# A helical minibinder against UPF0178 protein AB986_00015

The starting design is an 86-residue minibinder that lays two helices against a mostly helical surface of its target, the Bacillaceae UPF0178 protein AB986_00015. All structures and effects on binding here are computed by a predictive model, not measured.

Target sequence: MTKKKLTLFVDADACPVPVKEEIMSFNQALSNVEIIFVASYAHMSTTFREAKWVMVDSEKEEADLYIHRHSSKGDIAVTQDYGLASLLLPKGVFVLSPRGKSYTEENISTLLHTRYLASKSRRAGKHTKGPRKFTGDDRVQFRKKLIEVLSNYEGDYFYLSKL

Starting design: NDDNDELIEMIAMMMRSIALQMILILVLKTELAETKERARENGPDGKGDRKKIKRLKREIEKAEAKLIRTIIALLKAIAEFIKKNQ

Co-folded model of the target and the binder:
Amino acid sequence: MTKKKLTLFVDADACPVPVKEEIMSFNQALSNVEIIFVASYAHMSTTFREAKWVMVDSEKEEADLYIHRHSSKGDIAVTQDYGLASLLLPKGVFVLSPRGKSYTEENISTLLHTRYLASKSRRAGKHTKGPRKFTGDDRVQFRKKLIEVLSNYEGDYFYLSKL
Amino acid sequence: NDDNDELIEMIAMMMRSIALQMILILVLKTELAETKERARENGPDGKGDRKKIKRLKREIEKAEAKLIRTIIALLKAIAEFIKKNQ
């Protein structure tokens, strides 16, 4: 019976500071959204204290497990982890990268396959480029996607068309 | 009654959605204006900017159409609430 409220989970250990800033700009303005930063103790931060922080053991899987366990249909997750995204998407969680891309059932298998090929290439001694630098355009694209997703929370055409 | 409470909550959610959609349109129009300025400064060398301008115009048109539909849905919900509470 938890209706009209949603949780925005942030995998905070891997999240760029500009992305955290964009998320927090909505903190007090959206009473129907709870923001939870999930972080390991090794990456504990004193910033953004007005949001709820959940601290997990320093192993990477602990943040993933927390988000997977506590997220529900309609919630939002911000993460760079394709593995976590693939677990959340079937639950009906909206999953965003910090660079403003939505993970979808359609694109996730391609992204996982690309990650596998890059890993295989590195084991063969080939150099692959790491992630490109986070830019101001990335921040704008994230802001746009976040606003779009938040505005769609109650904009389901089926729900509205019942009127 | 409980039906009225659900309708009021739905109206509040639609109002918040409308506010967020208006903010998105503002962000898109600002980005369009900045991109047009950059394209003017770069002249013929700004072909990437011209493509971005075209995309942003389509995104704005889509967002404005959605905003209108959401406002119409809100007005219908308000009318239903008023009728139920004559």

The binder's first helix supplies most of the interface. Its early residues M10, M13 and M14 lie along the target's C-terminal stretch. In the middle, binder S17 hydrogen bonds to the backbone of target S151, and binder L20 rests in a largely nonpolar patch around target F26. Further along, binder L24, V27, L28 and E31 gather around target K144. The second helix adds polar contacts through K52, E59 and K66.

Mutated positions always belong to the binder. Each mutant is made from, and compared with, the baseline: the best design so far, initially the starting design.

## The polar flanks and the surroundings of target K144

The first mutant combines R to D at position 16 with K to Q at position 66. R16 lies against target L30 and N32, and K66 hydrogen bonds to target N152. Binding is evaluated for the pair, which is predicted to hurt it badly. The model finds no reliable placement for the binder. Both mutations remove positive charge, which may matter near target E154, but their effects cannot be separated.

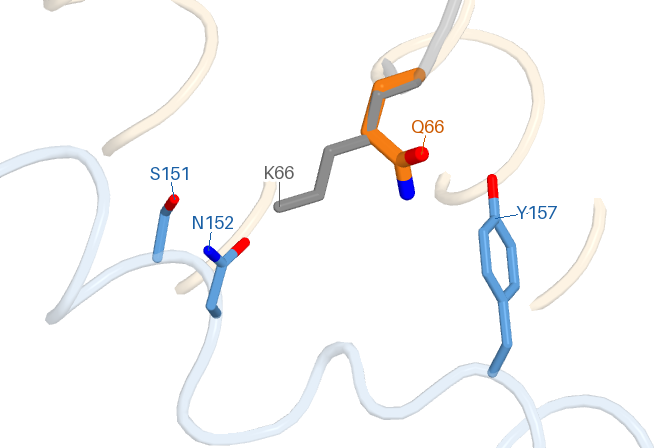
K to Q at position 66, laid onto the baseline pose, with the old side chain gray, the new one orange and target S151, N152 and Y157 blue. Dashes in these pictures mark polar contacts in a single prediction; the discussion ignores those that don't recur across predictions.

E to D at position 59 shortens a second-helix side chain that forms a salt bridge with target K144. The model suggests that this has little effect on recognition of the target. D59 makes no lasting contact, so the bridge appears dispensable, perhaps because binder E31 pairs with the same lysine.

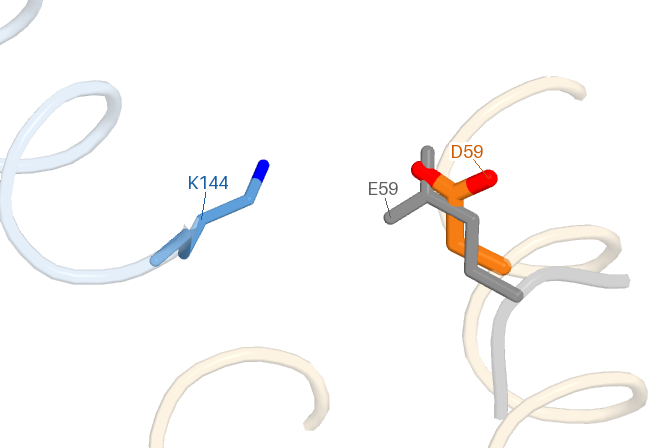
E to D at position 59, with target K144.

The next mutant has E to W at position 9, which touches target K3, and L to K at position 24, which rests on target K144 and E148. The model estimates that binding is greatly diminished. No dependable complex emerges. A lysine placed against target K144 could be repelled, though the bulky tryptophan may also contribute.

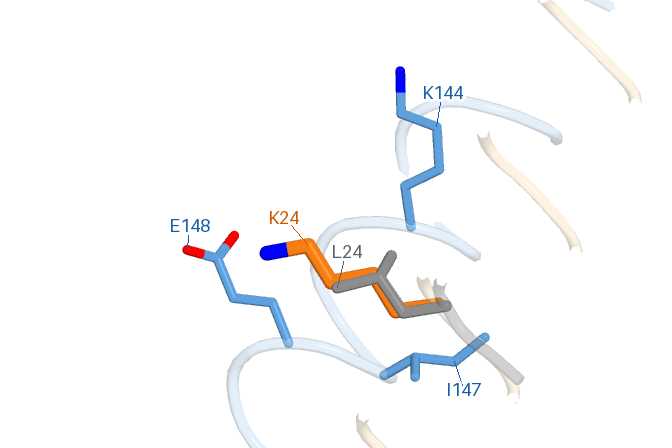
L to K at position 24, laid onto the baseline pose, with target K144, I147 and E148.

L to F at position 24 comes with E to F at position 31. The leucine touches target K144 and E148. The glutamate bridges to target K144 and hydrogen bonds to target Q141, while sitting near the like charge of target D137. The predicted verdict is strongly detrimental. The binder has no settled position, plausibly because two rings crowd this area and neither can replace the glutamate's polar bonds.

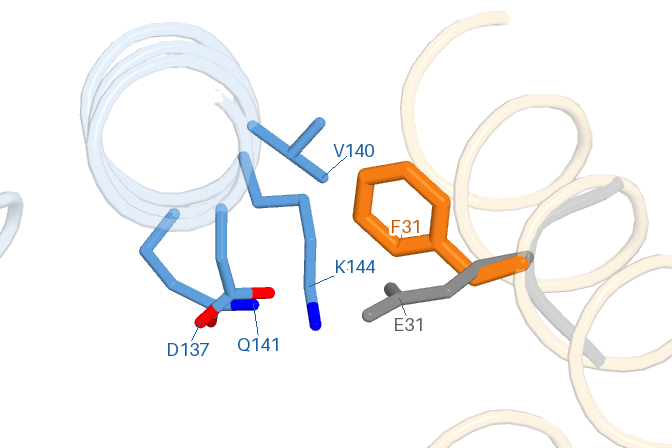
E to F at position 31, laid onto the baseline pose, with target D137, V140, Q141 and K144.

## Along the first helix, from target E154 to D137

M to Q at position 13 is paired with R to M at position 69. M13 lies against target E154, while R69 has no regular partner on the target. In the prediction, the pair neither helps nor hurts binding. Q13 only grazes target E154 and Y159, M69 stays out of contact, and binder L20 loses touch with target L30. The methionine at 13 seems to contribute little.

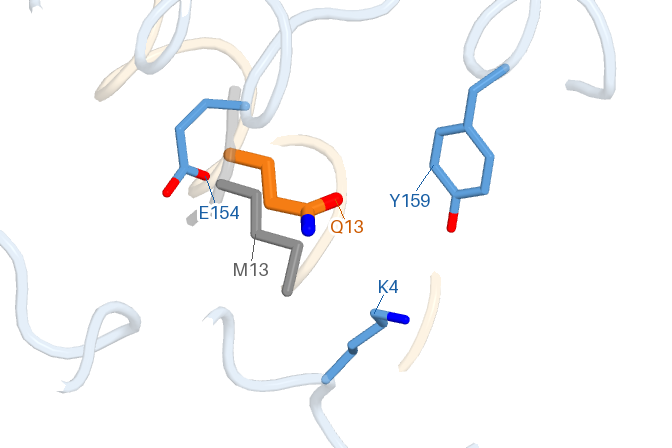
M to Q at position 13, with target K4, E154 and Y159.

Another mutant carries L to I at position 20 and K to F at position 52. L20 nestles among target F26, L30, L150 and S151, and K52 forms a salt bridge with target D137. The model suggests that these mutations severely hinder recognition. It cannot place the binder with confidence. Isoleucine branches closer to the backbone and may fit the patch poorly, while phenylalanine cannot form the bridge; either could be responsible.

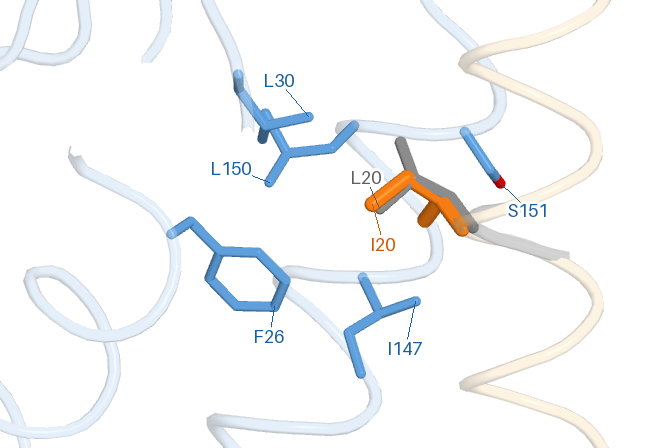
L to I at position 20, laid onto the baseline pose, with target F26, L30, I147, L150 and S151.

E to G at position 31, made alone, removes the side chain that bonds to target Q141 and K144. Estimated binding falls sharply, and no clear bound arrangement remains. This isolates position 31 as important, probably for its polar bonds, although glycine can also destabilize a helix.

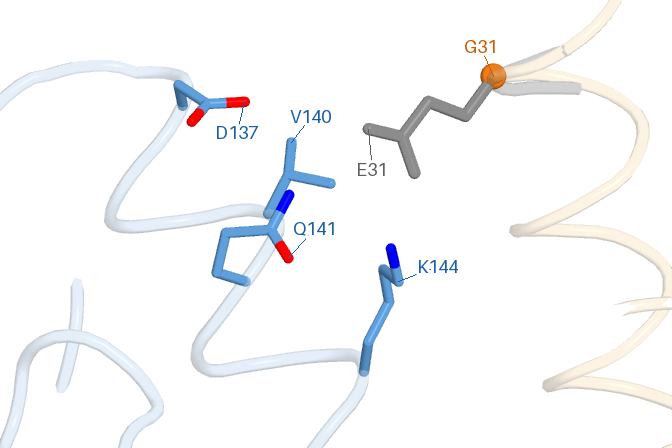
E to G at position 31, laid onto the baseline pose, with target D137, V140, Q141 and K144.

E to D at position 9 and E to K at position 31 alter two glutamates, the former beside target K3 and the latter bonded to target Q141 and K144. The computed verdict is heavily detrimental. The binder's placement is uncertain. A lysine at 31 might suit target D137, but it would also face target K144, and that repulsion is a likely cause. The share of D9 is unknown.

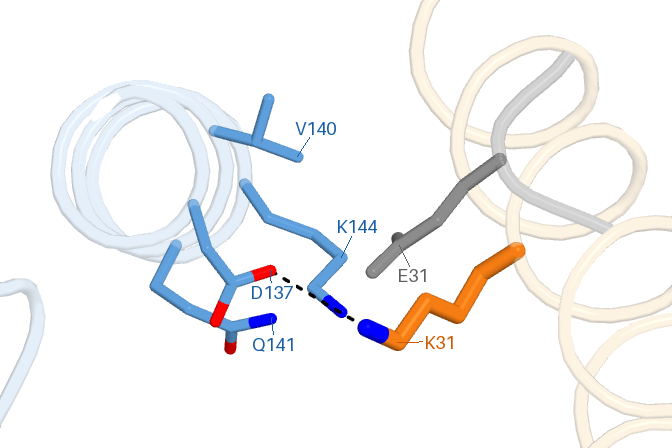
E to K at position 31, with target D137, V140, Q141 and K144.

M to R at position 13 puts a positive charge where methionine touches target E154. When binding is evaluated, the mutation is predicted to help greatly. R13 forms a salt bridge with target E154 and lies against target Y153, Y157 and F158. Arginine seems to suit an acid surrounded by aromatic rings, offering a charge and a broad, flat end that methionine and glutamine do not match. Binder L20 and L24 lose their respective contacts with target L30 and E148. This mutant becomes the baseline, and R13 is carried forward.

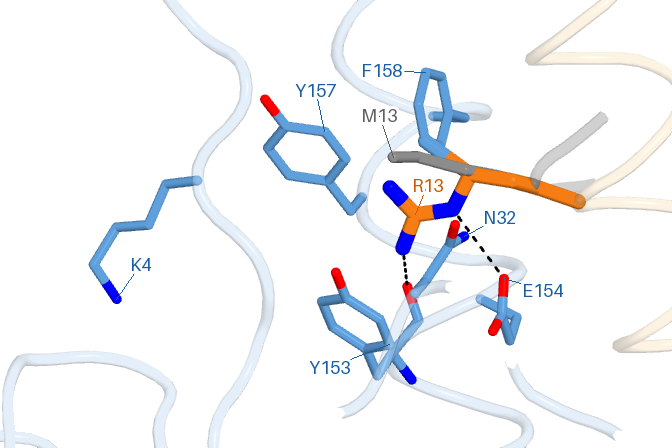
M to R at position 13, with target K4, N32, Y153, E154, Y157 and F158.

## The middle of the interface and its rim

L to D at position 24 is combined with A to G at position 73. In this baseline L24 rests on target K144, and A73 has no persistent target contact. The model suggests that recognition is greatly hindered, and it gives no trustworthy complex. Aspartate could in principle pair with the lysine, but it gives up leucine's nonpolar surface. Glycine may also loosen the second helix.

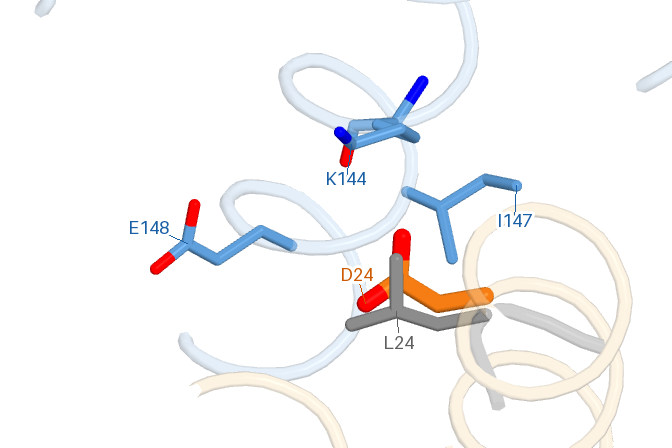
L to D at position 24, laid onto the baseline pose, with target K144, I147 and E148.

L to F at position 24, this time alone, enlarges the side chain lying on target K144. The model estimates that this diminishes binding. F24 still touches that lysine, so the contacts do not explain the loss. The ring may simply fit less well than leucine.

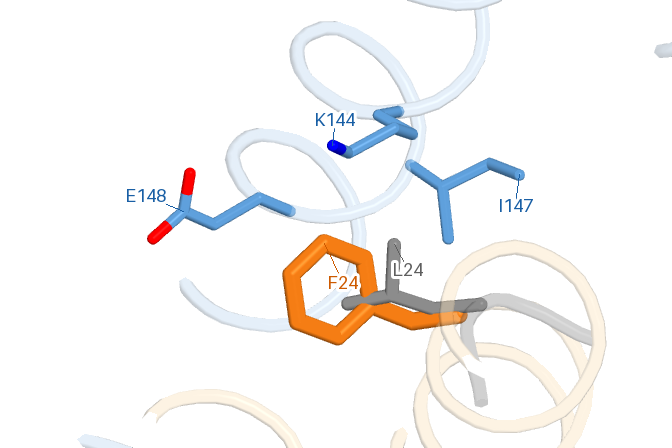
L to F at position 24, with target K144, I147 and E148.

E to L at position 9 accompanies R to V at position 16. E9 now only brushes target F158, while R16 lies against target E154 and forms a salt bridge with it. The predicted verdict is inconsequential, and the baseline stays. L9 meets target Y157, V16 touches target E154 without a bridge, and binder L24 regains target E148. Binder R13 may make a second bridge unnecessary, or the new packing may offset its loss.

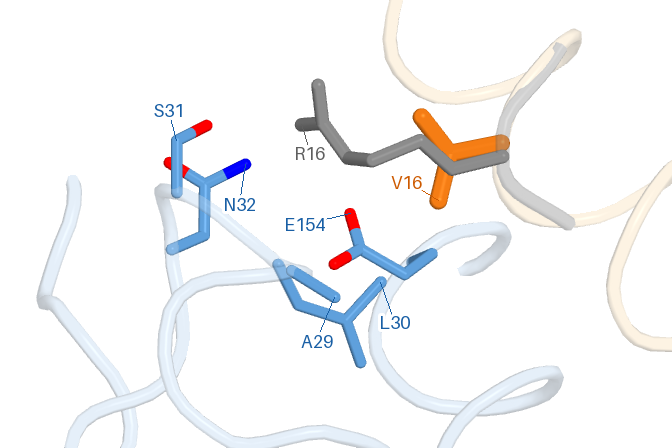
R to V at position 16, with target A29, L30, S31, N32 and E154.

S to H at position 17 comes with K to R at position 52. S17 hydrogen bonds to the backbone of target S151 and touches target E154, while K52 pairs with target D137. The combination hurts modelled binding severely. No convincing placement is found. Since arginine keeps the charge at 52, suspicion falls on a histidine too large for the serine's space, but neither mutation is tested alone.

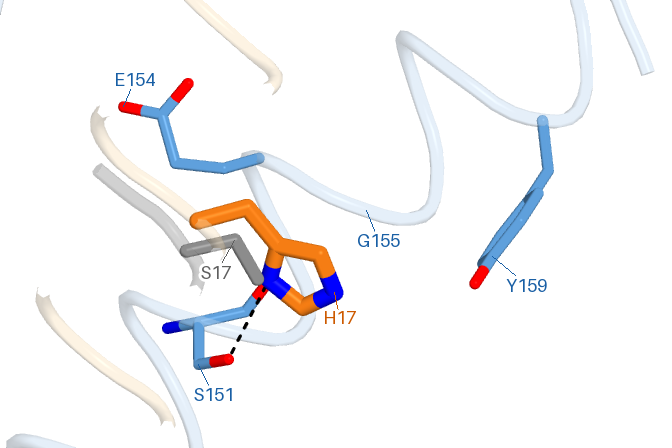
S to H at position 17, with target S151, E154, G155 and Y159.

E to N at position 31 puts a shorter, neutral side chain in place of the one bonded to target Q141 and K144. The model suggests that this hinders recognition. N31 touches target V140 but makes neither polar bond. Binder V27 loses target K144, while binder L24 regains target E148. The glutamate's bonds appear to be worth more than relief from the nearby charge of target D137.

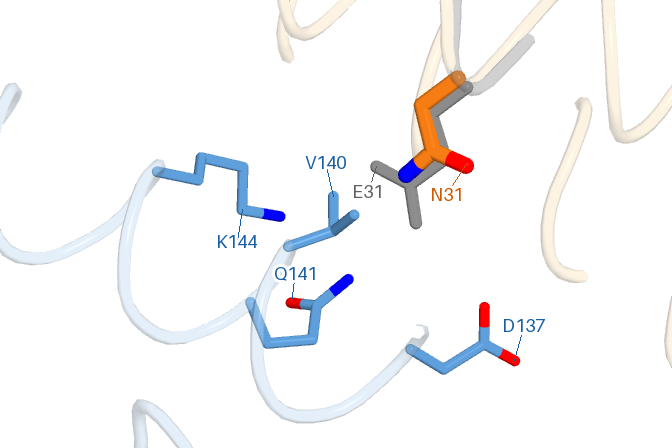
E to N at position 31, with target D137, V140, Q141 and K144.

E to V at position 9 is paired with K to F at position 66. E9 grazes target F158, and K66 hydrogen bonds to target N152. By the model's estimate, binding is much diminished. V9 has no stable contact and F66 only skims target N152, although binder M10 picks up target Y159. The lost hydrogen bond is a plausible cause, but valine's low helix propensity could contribute.

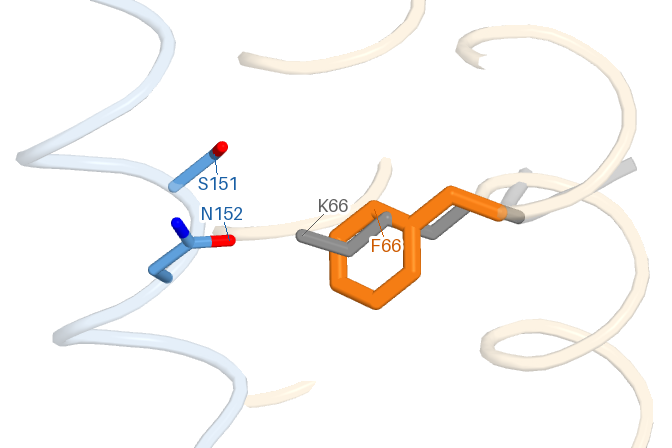
K to F at position 66, with target S151 and N152.

## Around target I147 and along the second helix

I to L at position 23 is combined with A to E at position 39. I23 just reaches target I147, and A39 has no consistent target contact. The computed verdict is beneficial. L23 settles against target F26 and I147, binder L24 regains target E148, and E39 remains without a partner. Leucine's branch, further from the backbone, probably reaches the nonpolar patch better, though an indirect effect of E39 cannot be excluded. Both mutations join R13 in the new baseline.

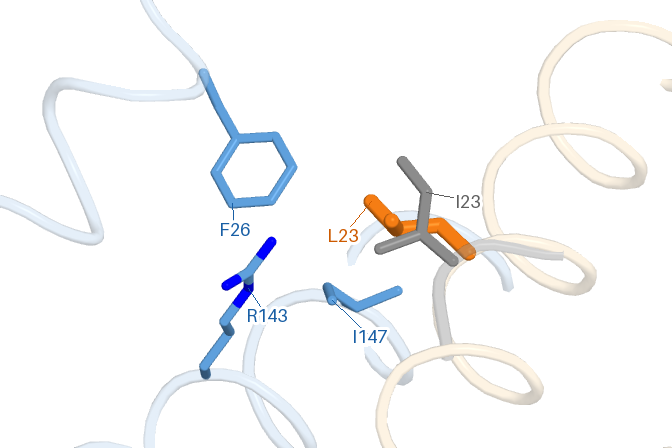
I to L at position 23, with target F26, R143 and I147.

L to K at position 24, now on its own, replaces the leucine resting on target K144 and E148. It is predicted to hurt binding badly, and the binder is left without a credible pose. Any attraction to target E148 seems outweighed by repulsion from target K144 or by lost nonpolar packing. This mutation could be enough to explain the earlier result with W9.

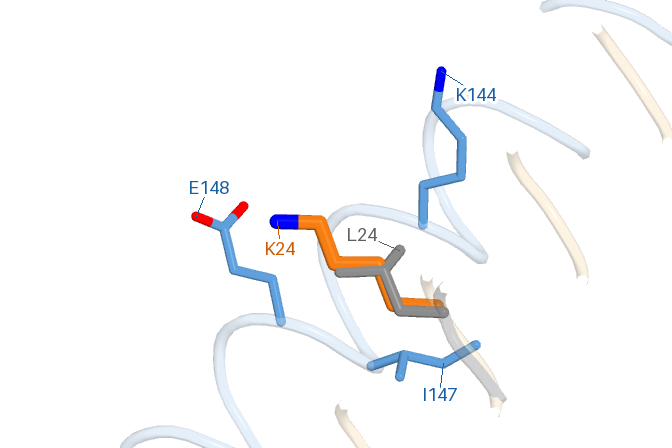
L to K at position 24, laid onto the baseline pose, with target K144, I147 and E148.

T to S at position 70 trims a second-helix residue that has no lasting target contact. The model suggests that recognition is essentially unaffected. S70 is likewise unengaged, which probably explains the result, and the baseline keeps its threonine.

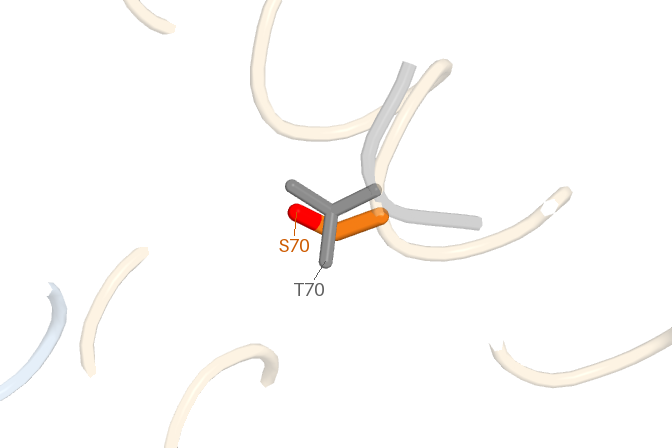
T to S at position 70, with no target residue close enough to be drawn.

## The whole interface

The best design carries M to R at position 13, I to L at position 23 and A to E at position 39. Its predicted binding is far better than that of the starting design, and its interface is modelled with confidence.

Final design: NDDNDELIEMIARMMRSIALQMLLILVLKTELAETKERERENGPDGKGDRKKIKRLKREIEKAEAKLIRTIIALLKAIAEFIKKNQ

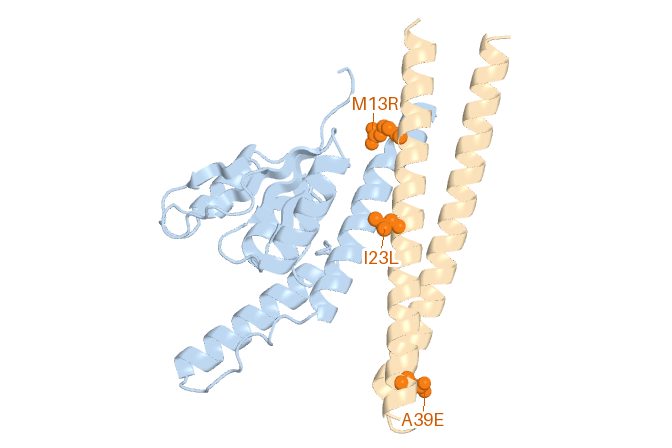
The final complex, with the target pale blue, the binder pale orange and the side chains that differ from the start as orange spheres.

The predictions favor a helix with a nonpolar middle between two charged anchors. One anchor is arginine at 13, which in the final model bridges to target E154, hydrogen bonds to the backbone of target Y153 and E154, and lies against target Y157. The other is glutamate at 31, bonded to target Q141 and K144. Between them, the favored residues are leucines at 20 and 23 over target F26 and I147, and leucine at 24 across target K144 and E148. A small serine at 17 and lysines at 52 and 66 supply further polar bonds. The evidence for 17, 20, 23, 52 and 66 comes only from paired mutations.

The predictions disfavor charged or aromatic residues at 24, losing the glutamate at 31 and, less certainly, extra bulk at 17. They leave more freedom at the edges, tolerating aspartate at 59, serine at 70 and, within their respective pairs, methionine at 69, leucine at 9 and valine at 16.